Side-chain changes in a nanobody modelled against Pseudomonas TssD

The binder covers a surface of TssD built mainly from β-strands, where acidic side chains lie beside small hydrophobic patches and loops form the edges. TssD is a type VI secretion system tube protein, here from an unclassified Pseudomonas, and the binder is a 118-residue nanobody. All structures and binding effects are computational estimates that await experimental testing.

Target sequence: MSTSAYLLIKGSKSGFISSGVASEESIGHDYRTELVDQILIQNFCHQIIVPRDVQTGLPSGRPAVHKPLMIRKLVDKSSPLIMGALNSSEKLLEFELVWYRPSPETGADEPYYAIALEEATVVDVQTTNDPRSDNFSHVEDVYFAYQRITWTHLGANTQVSYDLRTAKLS

Starting nanobody: QVQLQESGGGLVQAGGSLRLSCAASGTSLSHSNLGWYRQAPGKEREFVATISWDGSTDYADSVKGRFTISRDNAKNTVYLQMNSLKPEDTAVYYCAVLTLFSGTPYYWGQGTQVTVSS

Folding the sequences together gives this model.
Amino acid sequence: MSTSAYLLIKGSKSGFISSGVASEESIGHDYRTELVDQILIQNFCHQIIVPRDVQTGLPSGRPAVHKPLMIRKLVDKSSPLIMGALNSSEKLLEFELVWYRPSPETGADEPYYAIALEEATVVDVQTTNDPRSDNFSHVEDVYFAYQRITWTHLGANTQVSYDLRTAKLS
Amino acid sequence: QVQLQESGGGLVQAGGSLRLSCAASGTSLSHSNLGWYRQAPGKEREFVATISWDGSTDYADSVKGRFTISRDNAKNTVYLQMNSLKPEDTAVYYCAVLTLFSGTPYYWGQGTQVTVSS
Repeated sequence: MSTSAYLLIKGSKSGFISSGVASEESIGHDYRTELVDQILIQNFCHQIIVPRDVQTGLPSGRPAVHKPLMIRKLVDKSSPLIMGALNSSEKLLEFELVWYRPSPETGADEPYYAIALEEATVVDVQTTNDPRSDNFSHVEDVYFAYQRITWTHLGANTQVSYDLRTAKLS
Repeated sequence: QVQLQESGGGLVQAGGSLRLSCAASGTSLSHSNLGWYRQAPGKEREFVATISWDGSTDYADSVKGRFTISRDNAKNTVYLQMNSLKPEDTAVYYCAVLTLFSGTPYYWGQGTQVTVSS
């Protein structure tokens, strides 16, 4: 339950959008400062579906459908830059979403799983302020479309990439 | 608080050796991409060496065969062994954390001075 995830993003025009987001000026409280230039992820959702035959329920032979990748984050200094990227369709040069867990050797958090996106763009942002939740419920859901995705398990050294244009694995 | 602290720099005669260390605190370097860069006065910071999360290494042509990058995850430290030093190796040396896939530096240490006298 205590898996931490951080997002690093660099825009083609905006530079590192995630720079300085974990600072006190940005989020205002005692925050783990391990990765100041990365966005702490509050929630993650990504759906990939293989279309199925209506009659048999089996895969239809069509390519997998990738929904936009969603992250939930606190509103922070990256939020206006993300809105700029959305409104200008700015391409992202870097997109790395990394999960951390305690190292079995040292007990310190280490990266163990990562998702990289290539030719990604911000396509949807939904900002919510819910007074019935915890004190810091000013959050936004940010959705990313992409042309290529890479999944990496760093601990097991396994990796797969998928290209949406060609529908090919590598 | 995340910090990268380089050490091991100093003054050395040409042909000599130094070992630079970069110790991290506040974060684990395990499964990270790490690199060494250097900057001579009036010049741009230039690539020296990288060690990737999967253990693979890469070097600038000017240092191949003379410099070796390595890491000790138990000590949370990355090293640069510099042998056969030349006056043109004189620079401030920085360690850096790099992005996992494109290898772009996004976090830097404070730097340590290496001066190679003739």

Residues are numbered sequentially along each chain, without an antibody numbering scheme. In the starting model, the binder's CDR3 hydrogen-bonds to target Glu96 through the backbone of Leu100 and Phe101, and to Glu94 through Ser102 and Thr104. CDR1 lies against target Glu110 and Pro111, while Trp53 of CDR2 rests on target Thr152, Leu154 and Asn157. Every change is in the binder, and each mutant is built on and compared with the incumbent, the best design so far.

Mutant T27R gives predicted affinity on a par with the starting design. In CDR1, Thr27 only grazes target Glu34 and Leu35, whereas the longer arginine lies against target Leu35 and Tyr100. Binder Gln1 also gains a backbone hydrogen bond to target Thr33. These contacts bring no evident benefit, and Thr27 stays.

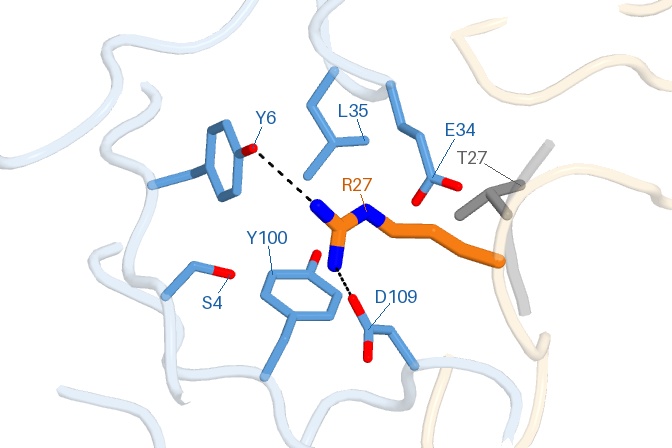
T27R near target Glu34, Leu35 and Tyr100, with the old side chain gray, the new one orange and target residues blue. Dashes in these pictures mark polar contacts in a single prediction; some don't hold up in repeat predictions, and the text doesn't count them.

After S32N, the binder is predicted to hold the target more tightly than the incumbent does. The larger amide turns a marginal CDR1 contact with target Pro111 into steady packing, which may outweigh the loss of binder Tyr106's contact with target Phe16. S32N is carried forward.

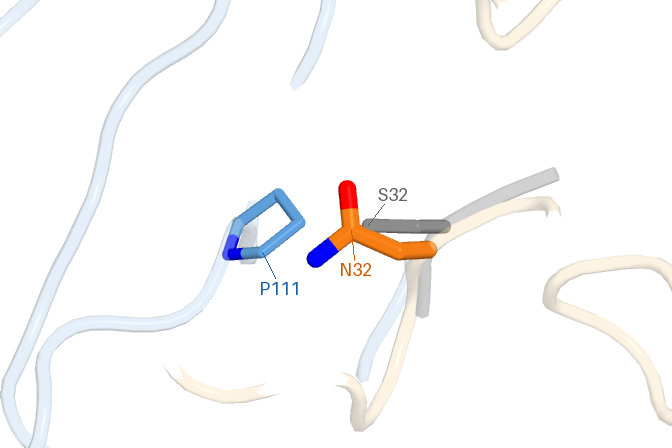
S32N beside target Pro111.

Predicted binding after H31D is much weaker. In CDR1, His31 hydrogen-bonds to the backbone of target Pro111 and packs against Pro111 and Leu154, but the mutant cannot be placed reliably. Aspartate probably fails to replace the ring's packing and hydrogen donation, and it brings negative charge near target Glu110. His31 stays.

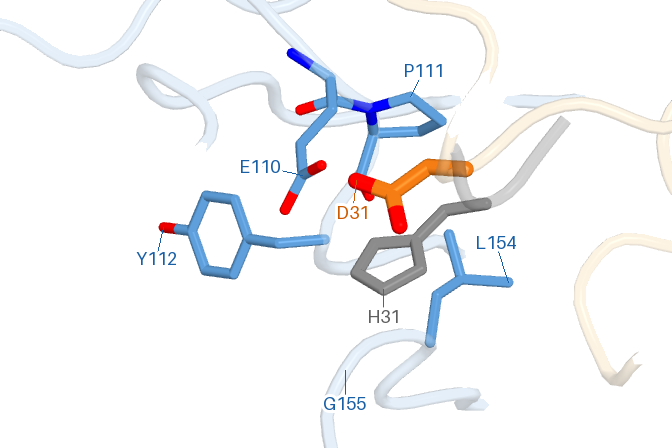
H31D laid onto the earlier pose, with target Glu110, Pro111 and Leu154.

Against the incumbent, L34V likely wins on binding. Neither side chain at this CDR1 position touches the target consistently, so contacts do not explain the gain. An indirect effect on loop shape is possible. L34V joins the incumbent.

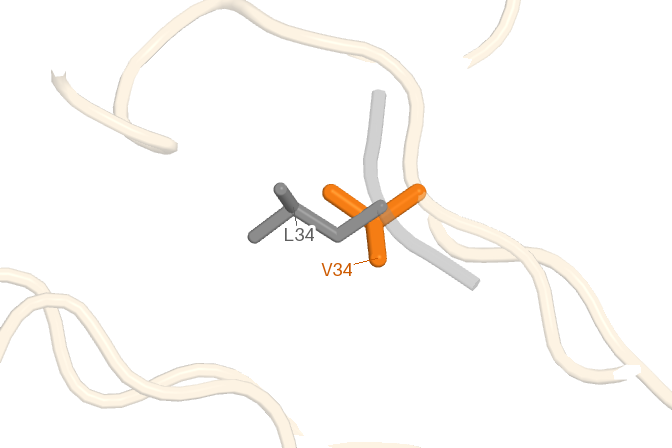
L34V, with no target residue close enough to be drawn.

Under T99R, the interface is expected to become neither stronger nor weaker. Thr99 in CDR3 brushes target Leu8, Glu94 and Glu96. Arginine packs against Leu8 but shows no pairing with either glutamate, which may be why its charge adds nothing. Thr99 is kept.

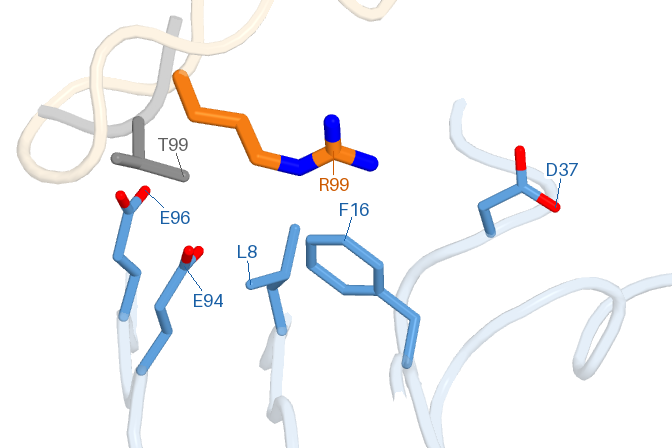
T99R among target Leu8, Phe16, Glu94 and Glu96.

With L100I, predicted affinity is neither raised nor lowered. The CDR3 backbone bond to target Glu96 persists, while side-chain packing moves from target Val98 and Leu154 to Glu96, and binder Phe101 gains contact with target Ile115. The exchange appears even, and the incumbent stands.

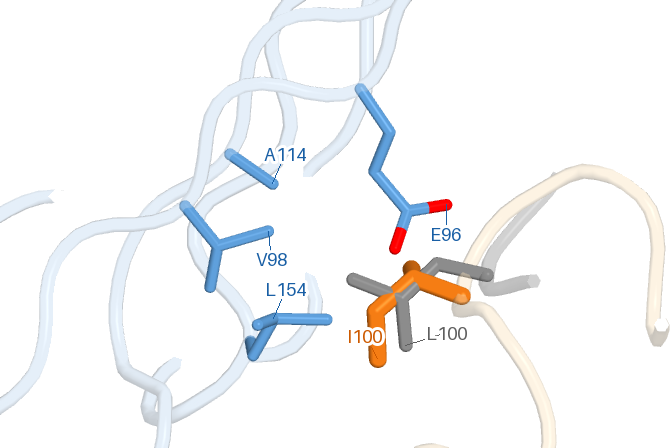
L100I near target Glu96, Val98 and Leu154.

Mutant F101Y gives a large predicted loss of affinity. Phe101 in CDR3 packs against target Glu96 and Ala116 and bonds to Glu96 through its backbone. The tyrosine mutant has no dependable pose, suggesting that the added hydroxyl is poorly accommodated in this version of the loop. It is not adopted.

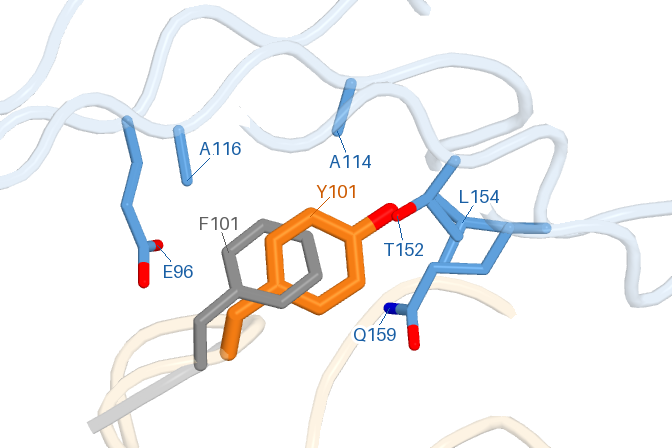
F101Y laid onto the earlier pose, with target Glu96, Ala114, Ala116 and Thr152.

After S30H/T99R/Y106A, the modelled hold on the target is looser than the incumbent's. In CDR1, His30 loses the serine's hydrogen bond to target Glu110, and His31 no longer packs against that residue. In CDR3, Arg99 reaches target Leu8 and Phe16, while Ala106 gives up the tyrosine's contact with Leu8. T99R alone is neutral, which points toward the other changes without separating them. None is kept.

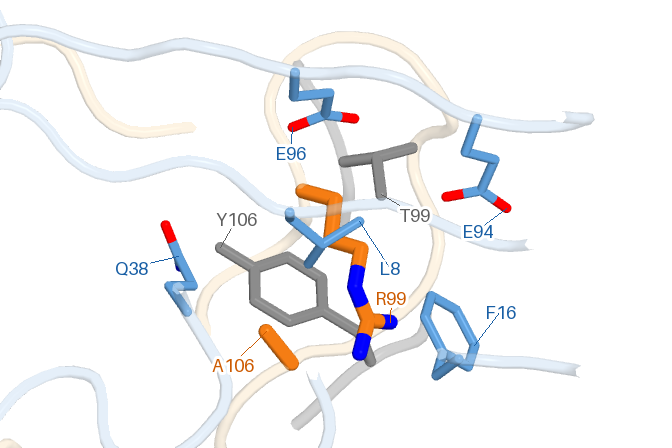
T99R and Y106A near target Leu8, Phe16 and Gln38.

Predicted binding after L100I/F101Y/Y106L is stronger. Tyr101 packs against target Glu96, Ala114, Ile115, Ala116 and Thr150, and adds hydrogen bonds to Thr152 and the Ala114 backbone. Ile100 contacts target Glu96 and Leu154, Leu106 only skims Leu8, and binder His31 gains target Gly155. Since F101Y alone fares badly and L100I alone is neutral, the neighbouring changes may let the tyrosine settle where its hydroxyl finds partners. No single change can be credited, and all three are carried forward.

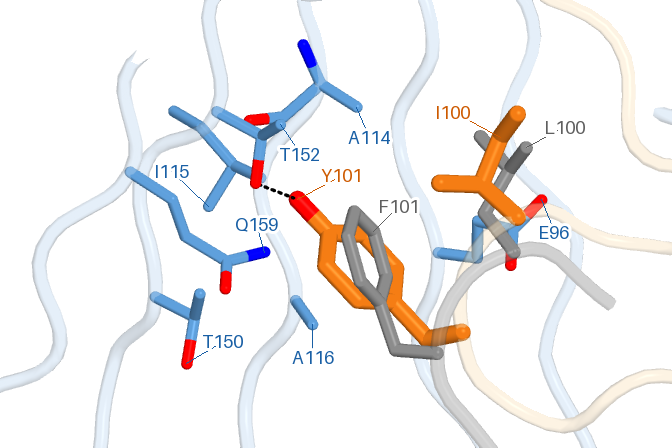
F101Y and L100I with target Glu96, Ala114, Ile115, Ala116, Thr150 and Thr152.

Against the incumbent, S30N/T99A/Y101G likely loses on binding by a wide margin. Gly101 keeps the backbone bond to target Glu96 but none of the tyrosine's side-chain contacts, and Ala99 scarcely reaches Glu96. Asn30 still bonds to target Glu110, although binder His31 no longer does. Removal of the ring is a plausible cause but is not isolated. The mutant is dropped.

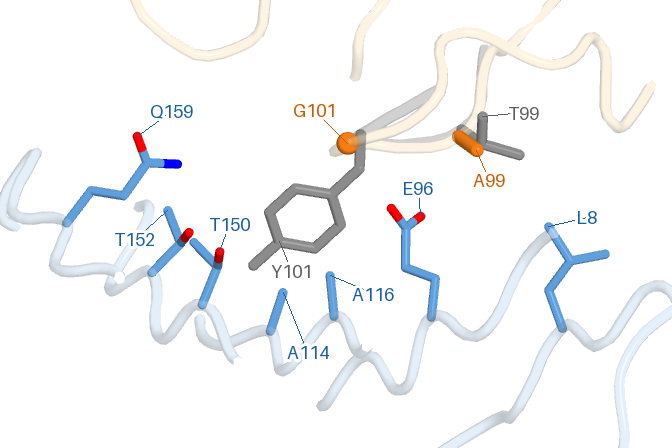
Y101G and T99A near target Leu8, Glu96, Ala114 and Thr152.

Under S30H/Y101W/S102D, the interface is expected to become much weaker. No reliable pose emerges, so any explanation is tentative. Tryptophan may be too large for the tyrosine's site, aspartate puts negative charge where Ser102 bonds to target Glu94, and histidine may not reproduce the bond from Ser30 to target Glu110. The incumbent remains.

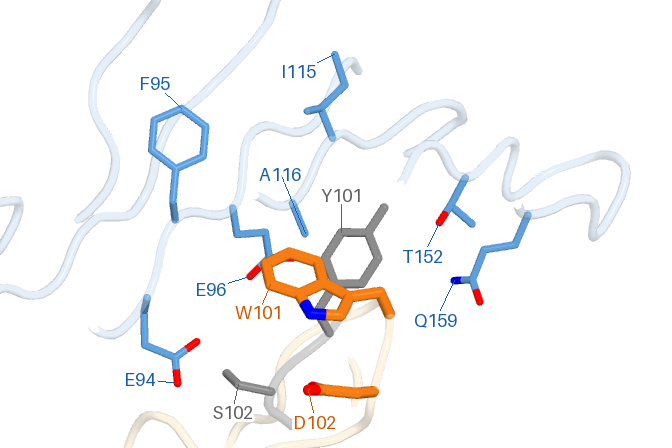
Y101W and S102D near target Glu94, Glu96, Ala116 and Thr152.

With S28D/T99N/Y107F, predicted affinity is sharply lowered. This mutant also lacks a trustworthy pose. In the incumbent, Ser28 of CDR1 packs against target Ala108 and Glu110 and shares a backbone hydrogen bond with Asp109, so aspartate could be repelled there. Thr99 rests on target Glu96, and Tyr107 of CDR3 lightly touches target Leu35 and Gln38. The three effects cannot be separated, and none of the changes is retained.

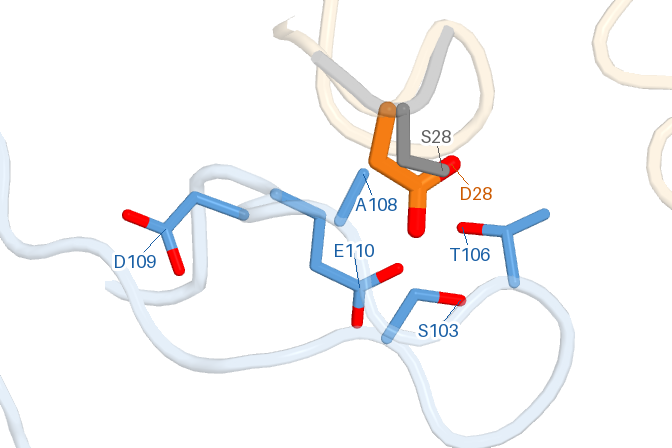
S28D laid onto the earlier pose, with target Ala108, Asp109 and Glu110.

Mutant H31M shows a steep fall in predicted affinity. His31 in the incumbent hydrogen-bonds to target Glu110 and the Pro111 backbone, and packs against both, Leu154 and Gly155. Methionine instead lies against target Glu34, Leu35, Tyr100 and Asp109 in a shifted pose, and binder Thr27 and Ser28 lose their bonds to Asp109. Together with H31D, this suggests that CDR1 depends on a ring able to donate hydrogen bonds. His31 is retained.

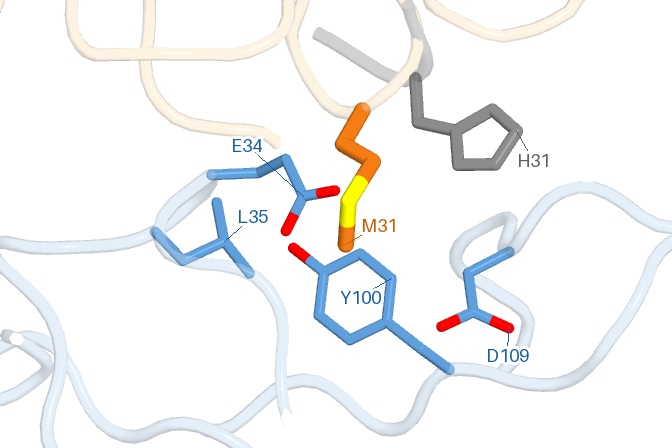
H31M with the old binder laid onto the new pose, near target Glu34, Leu35, Tyr100 and Asp109.

After S28H/W53F/Y101S, the binder is predicted to grip far more loosely than the incumbent. It adopts a different pose, with His28 against target Glu34. Phe53 keeps target Leu154 but trades Thr152 and Asn157 for Pro111, and Ser101 bonds to target Glu96 without replacing the ring's packing. All three CDRs are altered, so the cause is unresolved. The mutant is set aside.

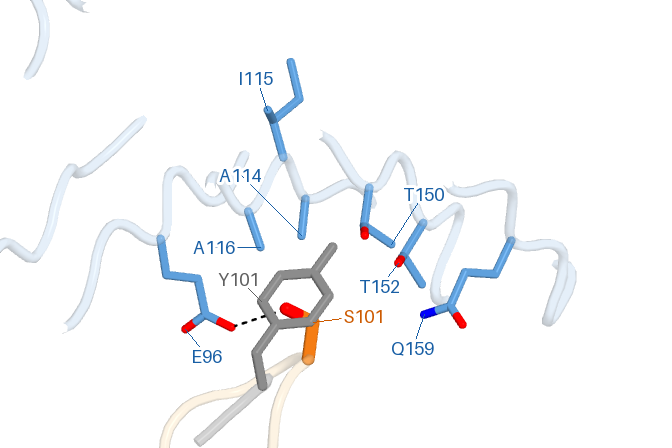
Y101S near target Glu96, Ala114, Ala116 and Thr152.

Predicted binding after G26N is about the same. Gly26 in CDR1 grazes target Ala108, and asparagine adds only a faint contact with target Glu34. The position seems peripheral, and glycine stays.

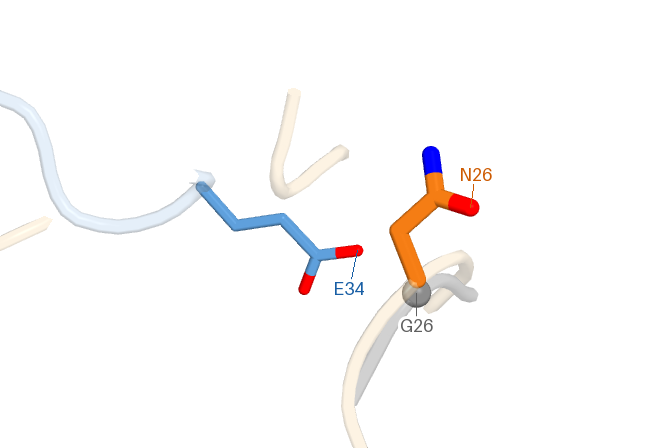
G26N beside target Glu34.

Against the incumbent, S28T/I100F/Y101I likely loses heavily on binding. Phe100 adds packing against target Val98 and Pro111, and Ile101 keeps much of the tyrosine's packing but neither side-chain hydrogen bond. The pose shifts, Thr28 leaves target residues 108 to 110, and binder Thr27, Ser30 and His31 lose bonds to Asp109 or Glu110. The added hydrophobic contact apparently cannot offset these losses, and the changes are discarded.

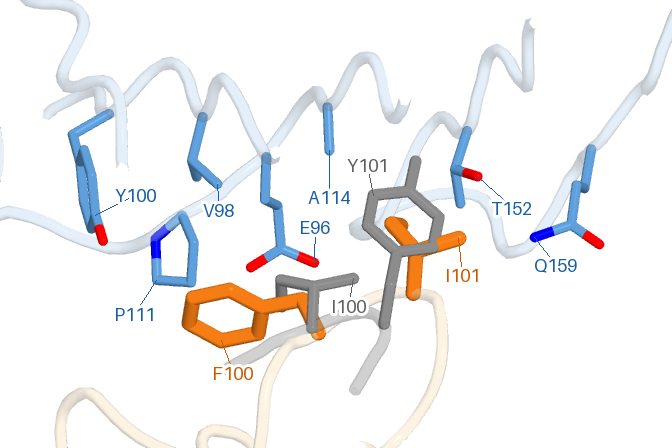
Y101I and I100F near target Glu96, Val98, Pro111 and Thr152.

Under S28L, the interface is expected to weaken greatly. Leucine preserves the serine's packing and its backbone bond to target Asp109, yet binder Ser30 and His31 both lose their hydrogen bonds to target Glu110. The extra bulk may disturb that network. Ser28 stays.

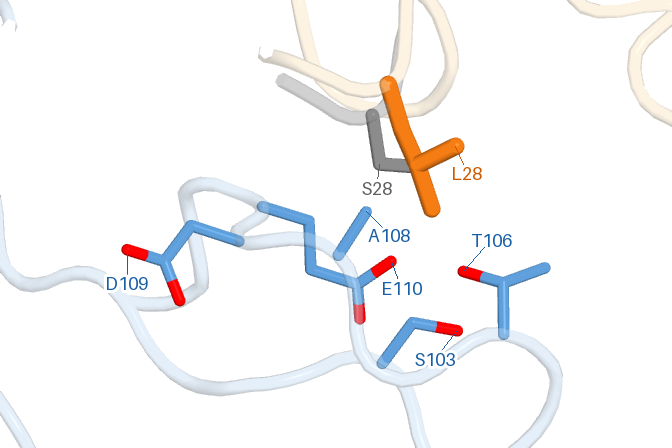
S28L beside target Ala108, Asp109 and Glu110.

The best design overall is S32N/L34V/L100I/F101Y/Y106L. Its predicted binding is far stronger than that of the starting nanobody, with moderate confidence in the modelled interface.

Final nanobody: QVQLQESGGGLVQAGGSLRLSCAASGTSLSHNNVGWYRQAPGKEREFVATISWDGSTDYADSVKGRFTISRDNAKNTVYLQMNSLKPEDTAVYYCAVLTIYSGTPLYWGQGTQVTVSS

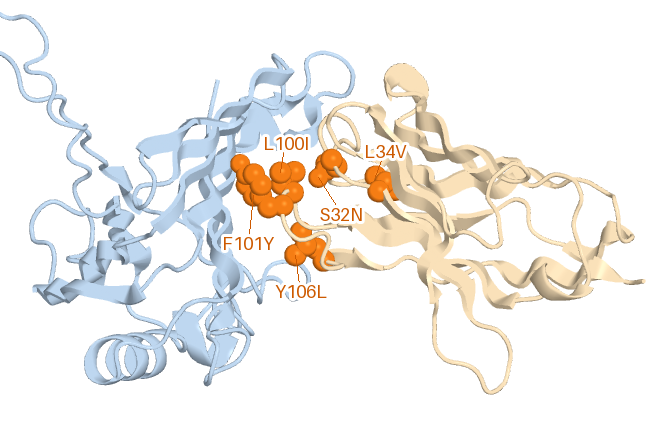
The final complex, with the target pale blue, the binder pale orange and side chains that differ from the start as orange spheres.

The predictions favor a binder that engages two parts of this target. At target residues 108 to 111, they favor a small serine at binder position 28, a hydrogen-bonding side chain at 30, histidine at 31 and asparagine at 32, with valine at 34 away from the interface. On the strands, they favor backbone bonds from binder positions 100 and 101 to target Glu96 and hydroxyls at 102 and 104 facing Glu94, with binder Trp53 covering target Leu154 nearby. An aromatic ring suits position 101, although tyrosine is favored only in the company of Ile100 and Leu106.

The predictions argue against replacing His31, enlarging Ser28, or adding negative charge beside the target's acidic residues. Glycine, serine, isoleucine and tryptophan at 101 also appear unfavorable, though each is tested only alongside other changes. The substitutions tried singly at binder positions 26, 27 and 99 are tolerated but bring no predicted gain.